# Nanobody substitutions against a Polynucleobacter DUF4936 family protein

Target, a DUF4936 family protein from Polynucleobacter (possibly one domain of it): MTLYVYFKFFVSDHPMIAGSIREMQEQLLLEYPSLNCDLLKRPHADEEGRETWMEVYRGVASEPSQFIERLKELAFKNDLPQPRRNEIFISID

Starting nanobody, numbered sequentially along the chain: QVQLVESGGGVVQTGDSLMLSCTVSGHTFSNADMGWFRQTPRKQREFVAAILKSGGSPIYGNSVKGRFTVSRDNAKNMVYLRMNSLKPEDTAVYFCAVLGDDDDDDDDGDMRPYWGQGTQVTVSS

Computed backbone of the complex, before any changes:
């Protein structure tokens, strides 16, 4: 299962965001050792100057709701931009 | 359109309790995680509490854990924040917010934070 989480924000409102997300993902890796994390962004900001970033979480095990709740908790505690949108994909096989 | 209206703020004394309410209209309330944030003139907006649509345990900021309780009433489209043992440091404008929706068929690029106008809480020494 792969979880995609994206959000839009002004970088000036969150100048330390990359560090905050890396710390969050490091904490998640300690709790979920089989997890694979990625952090992506669209190449250009929108017309208003907002960037779009995407977190990718692979190897989420059989109870994804626990992982999603933990991720939301850490996102709040790290003051990450809100709202955040989730997309869940599974292999076609 | 999503609309949020906070109420219940006021002036109270240290040690008092208050209950804030937030009425949410528009979109499917039961499909949204809801939260409370606060802002003072000197600091950026601070996370206070969240209550997830899944019904899991509420999430609290470290400064309010053990003193504040968040709850929701999906039948009434309301979110509540009960604030106990109030301190002068709790003085702020409190905002209700829509936090996230993992089932949203939203078309994309118009992700905006939804907050109300806020309600002032002032805690006197």
């Amino acid at each position: 299962m792969t979880l995609y989480v994206y959000f839009k924000f002004f970088v000036s409102d969150h100048p330390m965001i990359a560090g905050s997300i890396r710390e969050m993902q490091e904490q998640l890796l300690l709790e979920y050792p089989s997890l694979n994390c990625d952090l992506l962004k669209r190449p250009h900001a929108d017309e208003e100057g907002r960037e779009t970033w995407m977190e990718v979480y692979r190897g989420v095990a059989s109870e994804p709701s626990q992982f999603i709740e933990r991720l939301k908790e850490l996102a709040f505690k790290n003051d990450l931009p809100q709202p955040r949108r989730n997309e869940i994909f599974i292999s076609i096989d | 359109q999503v609309q949020l209206v906070e109420s219940g703020g006021g002036v109270v004394q240290t040690g008092d309790s208050l209950m804030l309410s937030c009425t949410v209209s528009g979109h499917t309330f039961s499909n949204a995680d809801m939260g409370w944030f606060r802002q003072t003139p000197r600091k950026q907006r601070e996370f206070v509490a969240a209550i997830l649509k899944s019904g899991g345990s509420p999430i609290y900021g470290n400064s309010v854990k053990g003193r504040f309780t968040v709850s929701r009433d999906n039948a009434k489209n309301m979110v509540y924040l009960r604030m106990n043992s109030l301190k002068p440091e709790d003085t702020a404008v409190y905002f209700c917010a829509v936090l996230g929706d993992d089932d949203d068929d939203d078309d994309d690029g118009d992700m905006r934070p939804y907050w109300g106008q806020g309600t002032q809480v002032t805690v006197s020494s």

All structures and binding effects here are computed predictions, not experimental measurements.

## D33Y + A50M + L99Y + M111W

D33Y + A50M + L99Y + M111W underperforms the starting design by a wide margin in silico, yielding no reliable complex. Originally, binder Asp33 (CDR1) forms a salt bridge with target Lys72, Ala50 (CDR2) and Leu99 (CDR3) rest against target Phe76, and Met111 (CDR3) lies across target Tyr6, Phe7, Lys8, Arg84 and Arg85. Crowding and the lost charge are plausible causes, but no substitution is isolated.

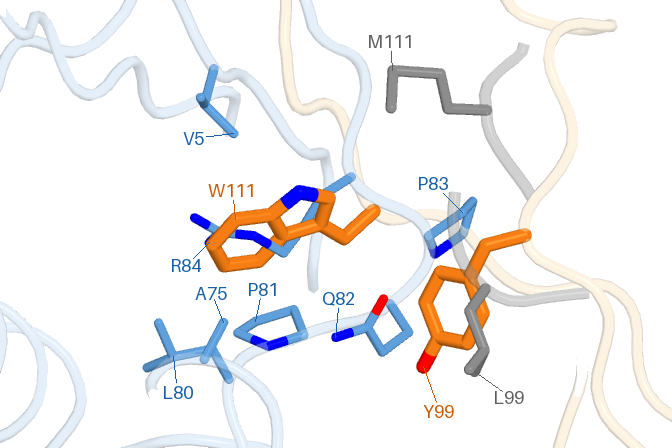
M111W and L99Y, overlaid on the earlier pose near target Gln82, Pro83 and Arg84, with old side chains gray, new ones orange and target residues blue. These views use one predicted model apiece and draw its polar contacts as dashes; the text counts only contacts that most of the models share.

## R112K + P113A

R112K + P113A makes essentially no difference in silico and is not kept. In CDR3, Arg112 pairs with target Glu48 while sitting near the like-charged Arg50; Lys112 only grazes target Pro83. Ala113 touches target Gln82 where the proline touched Pro83, which binder Met111 now contacts. These shifts may offset one another.

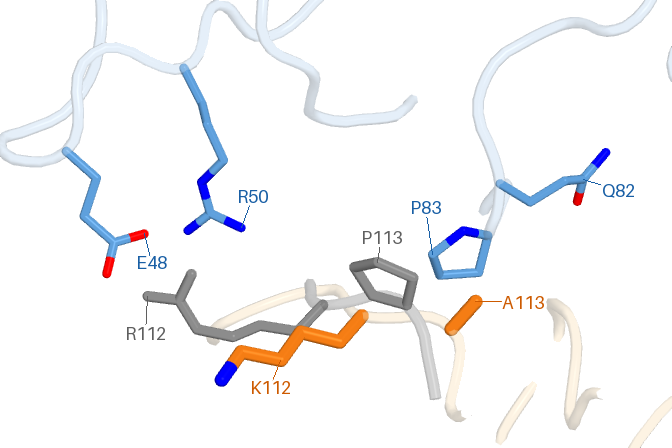
R112K and P113A with target Glu48, Arg50, Gln82 and Pro83.

## D33K + D104P

D33K + D104P is expected to hurt severely, and the mutant cannot be placed with confidence. Lys33 puts a positive charge where aspartate paired with target Lys72. Pro104 restricts the CDR3 backbone and removes an acid lying against target Arg85. Either could be responsible.

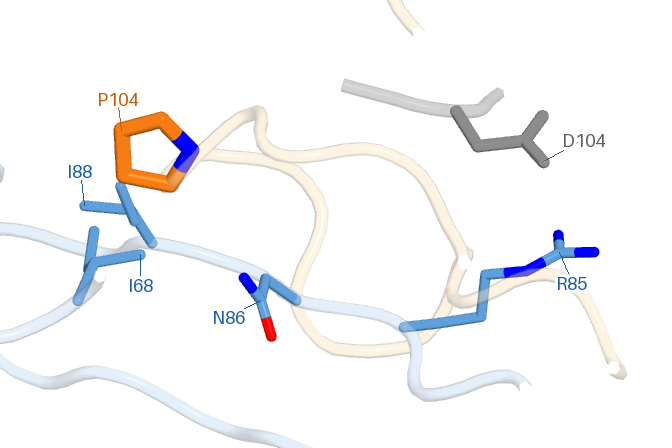
D104P, overlaid on the earlier pose near target Arg85 and Asn86.

## M111F

With M111F, predicted performance is level, so methionine stays. The ring keeps the contacts with the target strand residues Tyr6, Phe7, Lys8 and Arg85, but loses the Arg84 contact and the backbone hydrogen bond to Arg50. This surface appears to accept either hydrophobic side chain.

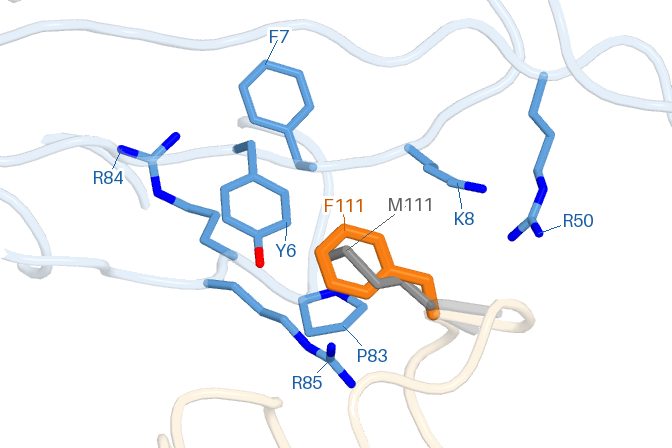
M111F among target Tyr6, Phe7, Lys8, Arg50, Arg84 and Arg85.

## S54K + L99W + D101E + R112S

The S54K + L99W + D101E + R112S mutant badly underperforms in silico, with no dependable binding mode. It replaces the CDR2 serine that hydrogen-bonds to target Glu69 and the arginine paired with target Glu48. It also adds bulk beside target Phe76 and lengthens an acid that skims target Arg84 and Arg85. These effects cannot be separated.

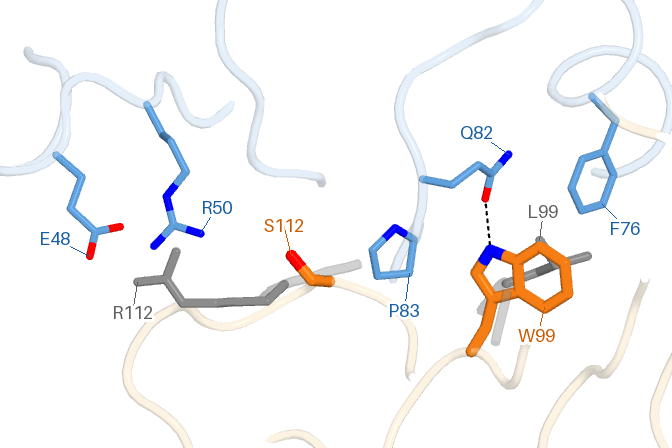
L99W and R112S with target Glu48, Arg50, Phe76 and Pro83.

## L99R + D101I

L99R + D101I is also expected to hurt greatly, leaving the complex uncertain. Arginine brings charge to the leucine's nonpolar contact with target Phe76, while isoleucine removes an acid near target Arg84 and Arg85. Every mutant with a larger residue at 99 so far fares poorly, though each carries other substitutions.

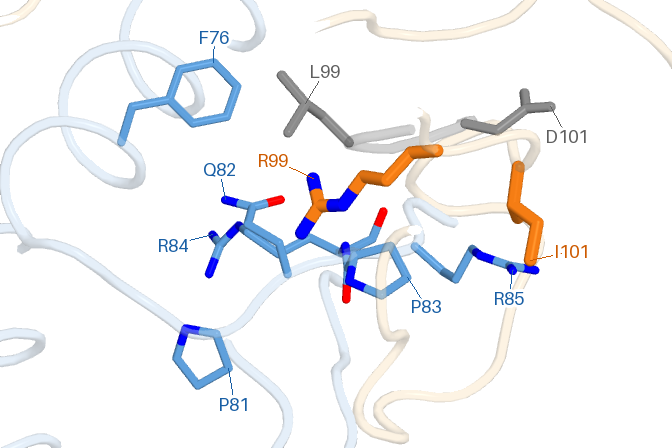
L99R and D101I, overlaid on the earlier pose near target Phe76, Arg84 and Arg85.

## S57T + P113G

S57T + P113G outperforms the starting design in silico and becomes the running best. Neither serine nor threonine at CDR2 position 57 holds a steady target contact here, and Gly113 only brushes target Pro83, which the proline lay against. The contacts do not explain the gain; a more flexible CDR3 is one possibility.

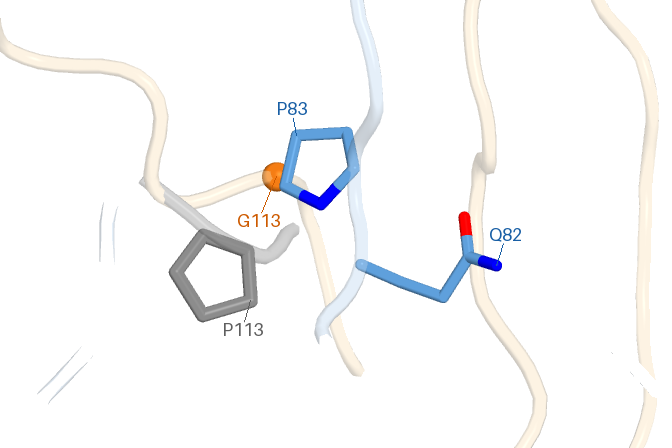
P113G beside target Gln82 and Pro83.

## M111F

On this new background, M111F is again expected to be neutral and is set aside. Both side chains contact target Tyr6, Phe7, Lys8 and Arg85. Binder framework residue Phe37 gains a contact with target Gln82, without evident benefit.

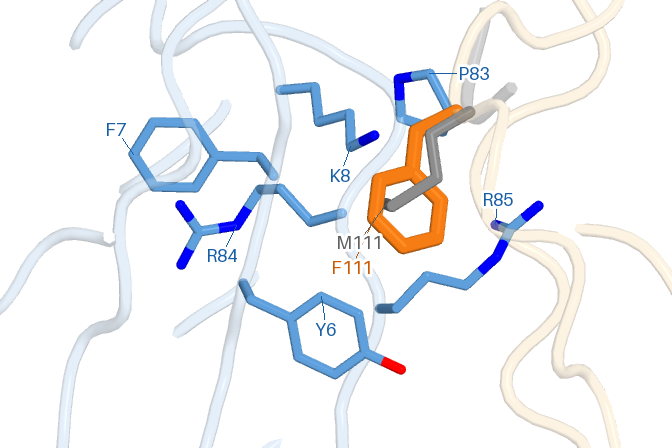
M111F with target Tyr6, Phe7, Lys8 and Arg85.

## L52F

L52F alone is expected to hurt sharply, and no trustworthy complex emerges. Leu52 in CDR2 fits against Glu69 and Lys72 on the target helix. Phenylalanine is also hydrophobic, so its larger, rigid ring is the likely problem.

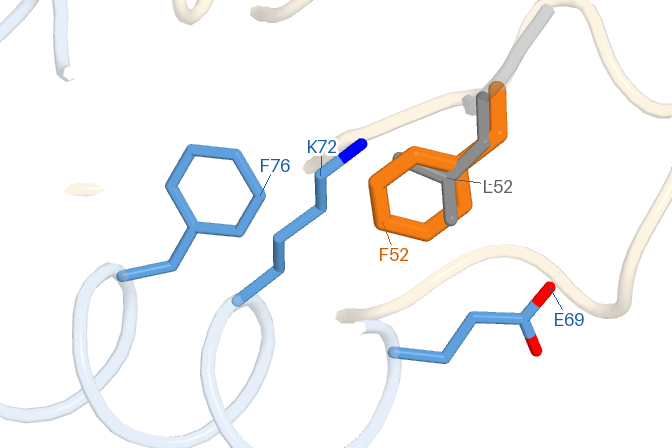
L52F, overlaid on the earlier pose near target Glu69, Lys72 and Phe76.

## G55S

G55S is expected to help and joins the running best. Gly55 in CDR2 has no lasting target contact, whereas serine hydrogen-bonds to target Glu69. A small hydroxyl side chain suits a carboxylate partner, which probably accounts for the gain. Binder Phe37 also picks up target Gln82.

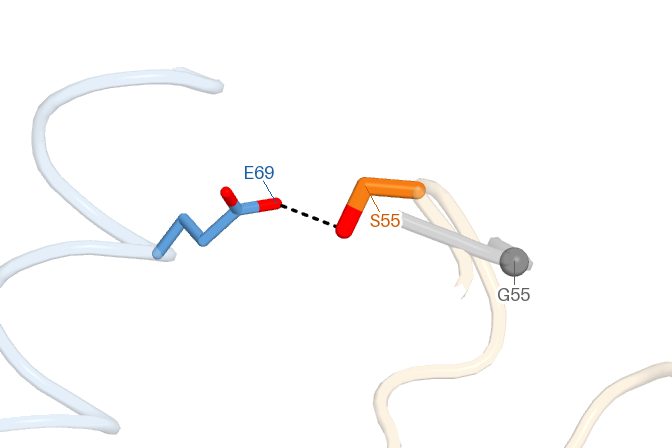
G55S beside target Glu69.

## R112S

R112S underperforms the running best in silico. Serine loses the salt bridge to target Glu48 and only skims Arg50, Gln82 and Pro83. Binder Asp110 loses its backbone hydrogen bond to target Arg50, and Phe37 its Gln82 contact, although Leu52 gains one with target Lys72. Removing the like charge near Arg50 seems insufficient compensation.

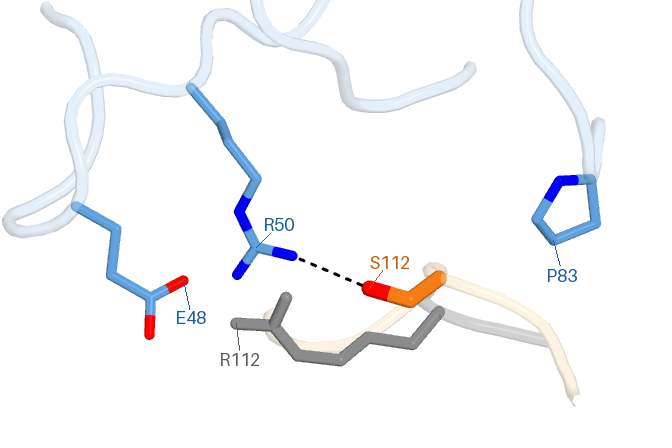
R112S with target Glu48, Arg50 and Pro83.

## R112I

R112I is likewise expected to hurt. Isoleucine cannot pair with target Glu48 and makes only slight contact with Pro83. The same Asp110 and Phe37 interactions disappear, and a new contact between binder Leu99 and target Gln82 does not appear to make up for them.

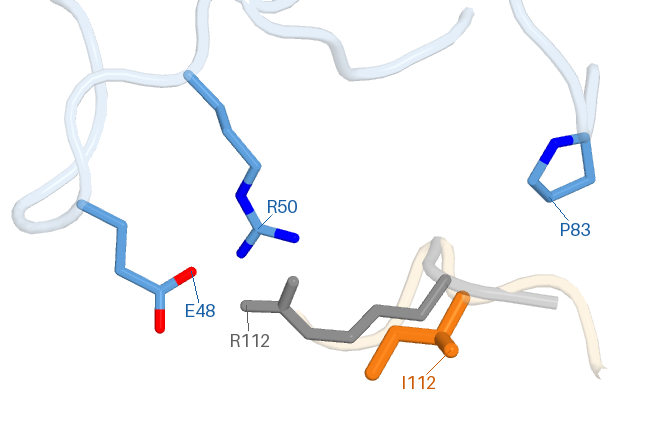
R112I near target Glu48, Arg50 and Pro83.

## S55R + M111Q + R112Y + G113Y

In silico, S55R + M111Q + R112Y + G113Y underperforms drastically and has no well-defined placement. It removes the serine bonded to target Glu69, makes the hydrophobic residue over target Tyr6 and Lys8 polar, gives up the charge facing Glu48, and adds a ring beside Pro83. Any of these could contribute.

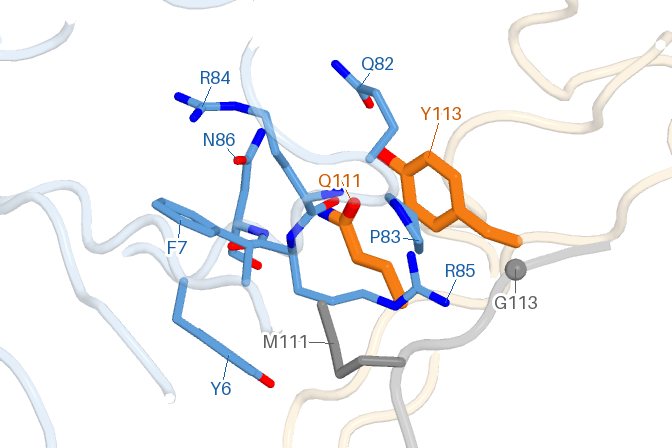
M111Q and G113Y, overlaid on the earlier pose near target Tyr6, Pro83 and Arg85.

## G113F

G113F is expected to hurt heavily, again without a credible complex. Glycine sits at the edge of target Pro83, where a ring may not fit or may distort CDR3. That reading agrees with the tolerance of proline and alanine here and with the poor Tyr113-containing mutant.

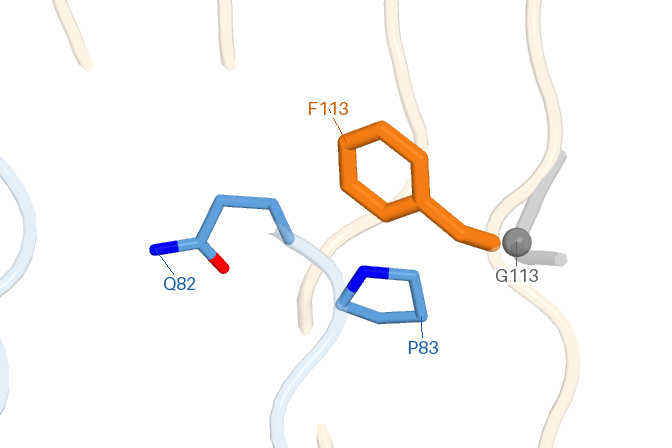
G113F, overlaid on the earlier pose beside target Gln82 and Pro83.

## R112Q

Predicted performance falls with R112Q. Glutamine only lightly contacts target Glu48, Arg50 and Pro83, and binder Asp110 loses both its backbone hydrogen bond and its salt bridge to Arg50. All three uncharged single replacements underperform, suggesting that a long, positive side chain helps organize this part of CDR3. The neutral lysine mutant fits that idea, though it lacks the Glu48 bridge and also carries P113A.

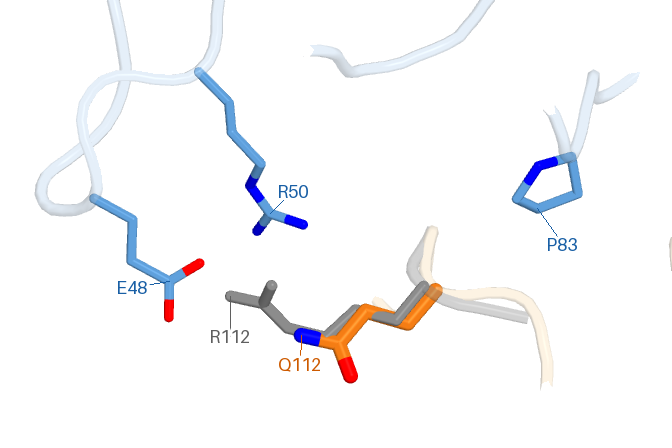
R112Q with target Glu48, Arg50 and Pro83.

## F29I + A32T + M34V + P58E

F29I + A32T + M34V + P58E outperforms the running best in silico, and all four substitutions are carried forward. Positions 29, 32 and 34 in CDR1 and 58 in CDR2 have no persistent target contact before or after. Elsewhere, binder Phe37 gains target Phe76 and Leu52 gains target Lys72. An indirect effect on loop shape is plausible, but no single substitution can be credited.

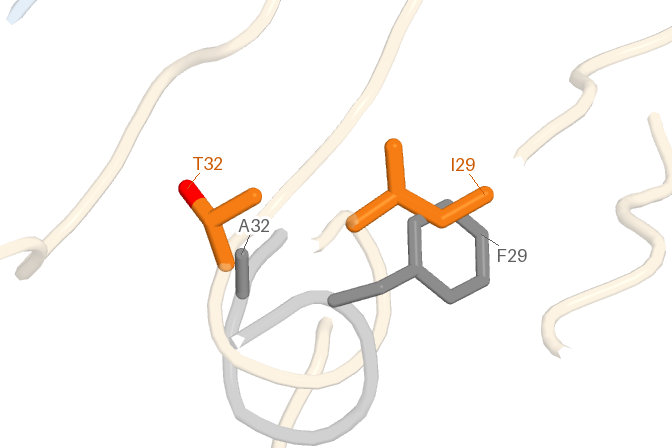
F29I and A32T, with no target residue close enough to be drawn.

## I59M + D105T

I59M + D105T is expected to hurt and is dropped. Met59 in CDR2 retains the isoleucine's contacts with target Glu73 and Phe76. Thr105 in CDR3 grazes target Arg85, where aspartate had no steady partner, and binder Met111 gains target Phe7. These contacts offer no clear reason for the decline.

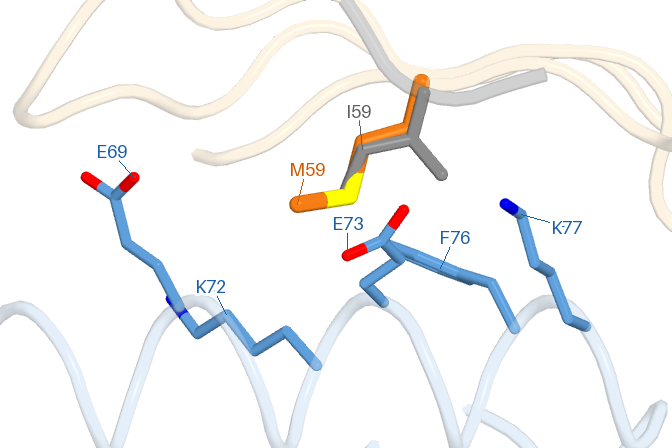
I59M against target Glu73 and Phe76.

## The final design

The best design overall carries F29I + A32T + M34V + G55S + S57T + P58E + P113G. It far outperforms the start in silico, and its interface is confidently predicted.

Final sequence: QVQLVESGGGVVQTGDSLMLSCTVSGHTISNTDVGWFRQTPRKQREFVAAILKSSGTEIYGNSVKGRFTVSRDNAKNMVYLRMNSLKPEDTAVYFCAVLGDDDDDDDDGDMRGYWGQGTQVTVSS

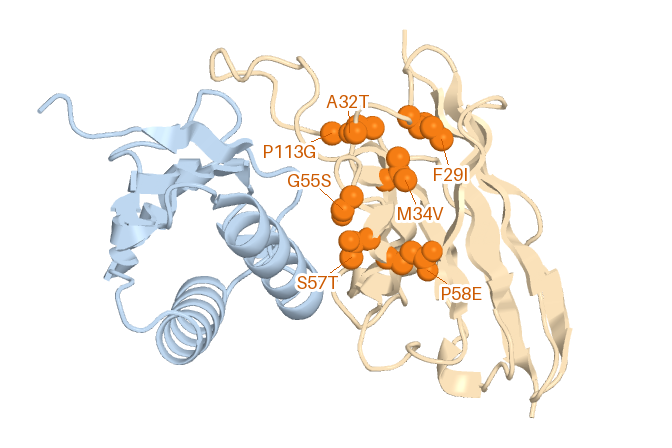
The whole final complex, with the target pale blue, the binder pale orange and side chains that differ from the start as orange spheres.

## What the predictions favor

On the target helix, the predictions favor a hydrophobic cluster around Phe76, supplied by binder Phe37, Phe47, Ala50, Ile59 and Leu99, with leucine at 52 against target Glu69 and Lys72. Small hydroxyl side chains suit Glu69: binder Ser54, Ser55 and Thr57 all hydrogen-bond to it in the final model, although only Ser55 is tested alone.

The target strand surface of Tyr6, Lys8 and Arg85 accepts methionine or phenylalanine at binder position 111. Complementary charges surround these patches, with binder Asp33, Asp106 and Asp108 meeting target Lys72, Arg85 and Arg42, respectively. Binder Arg112 pairs with target Glu48 and is favored despite the nearby Arg50. Position 113, beside target Pro83, appears to need a small residue.

The clearest things to avoid are phenylalanine at 52 or 113 and uncharged replacements at 112. Losing Asp33 or enlarging Leu99 also looks risky, though that evidence comes only from combined substitutions. Positions without direct target contact remain worth varying, since changing a group of them improves the predicted outcome.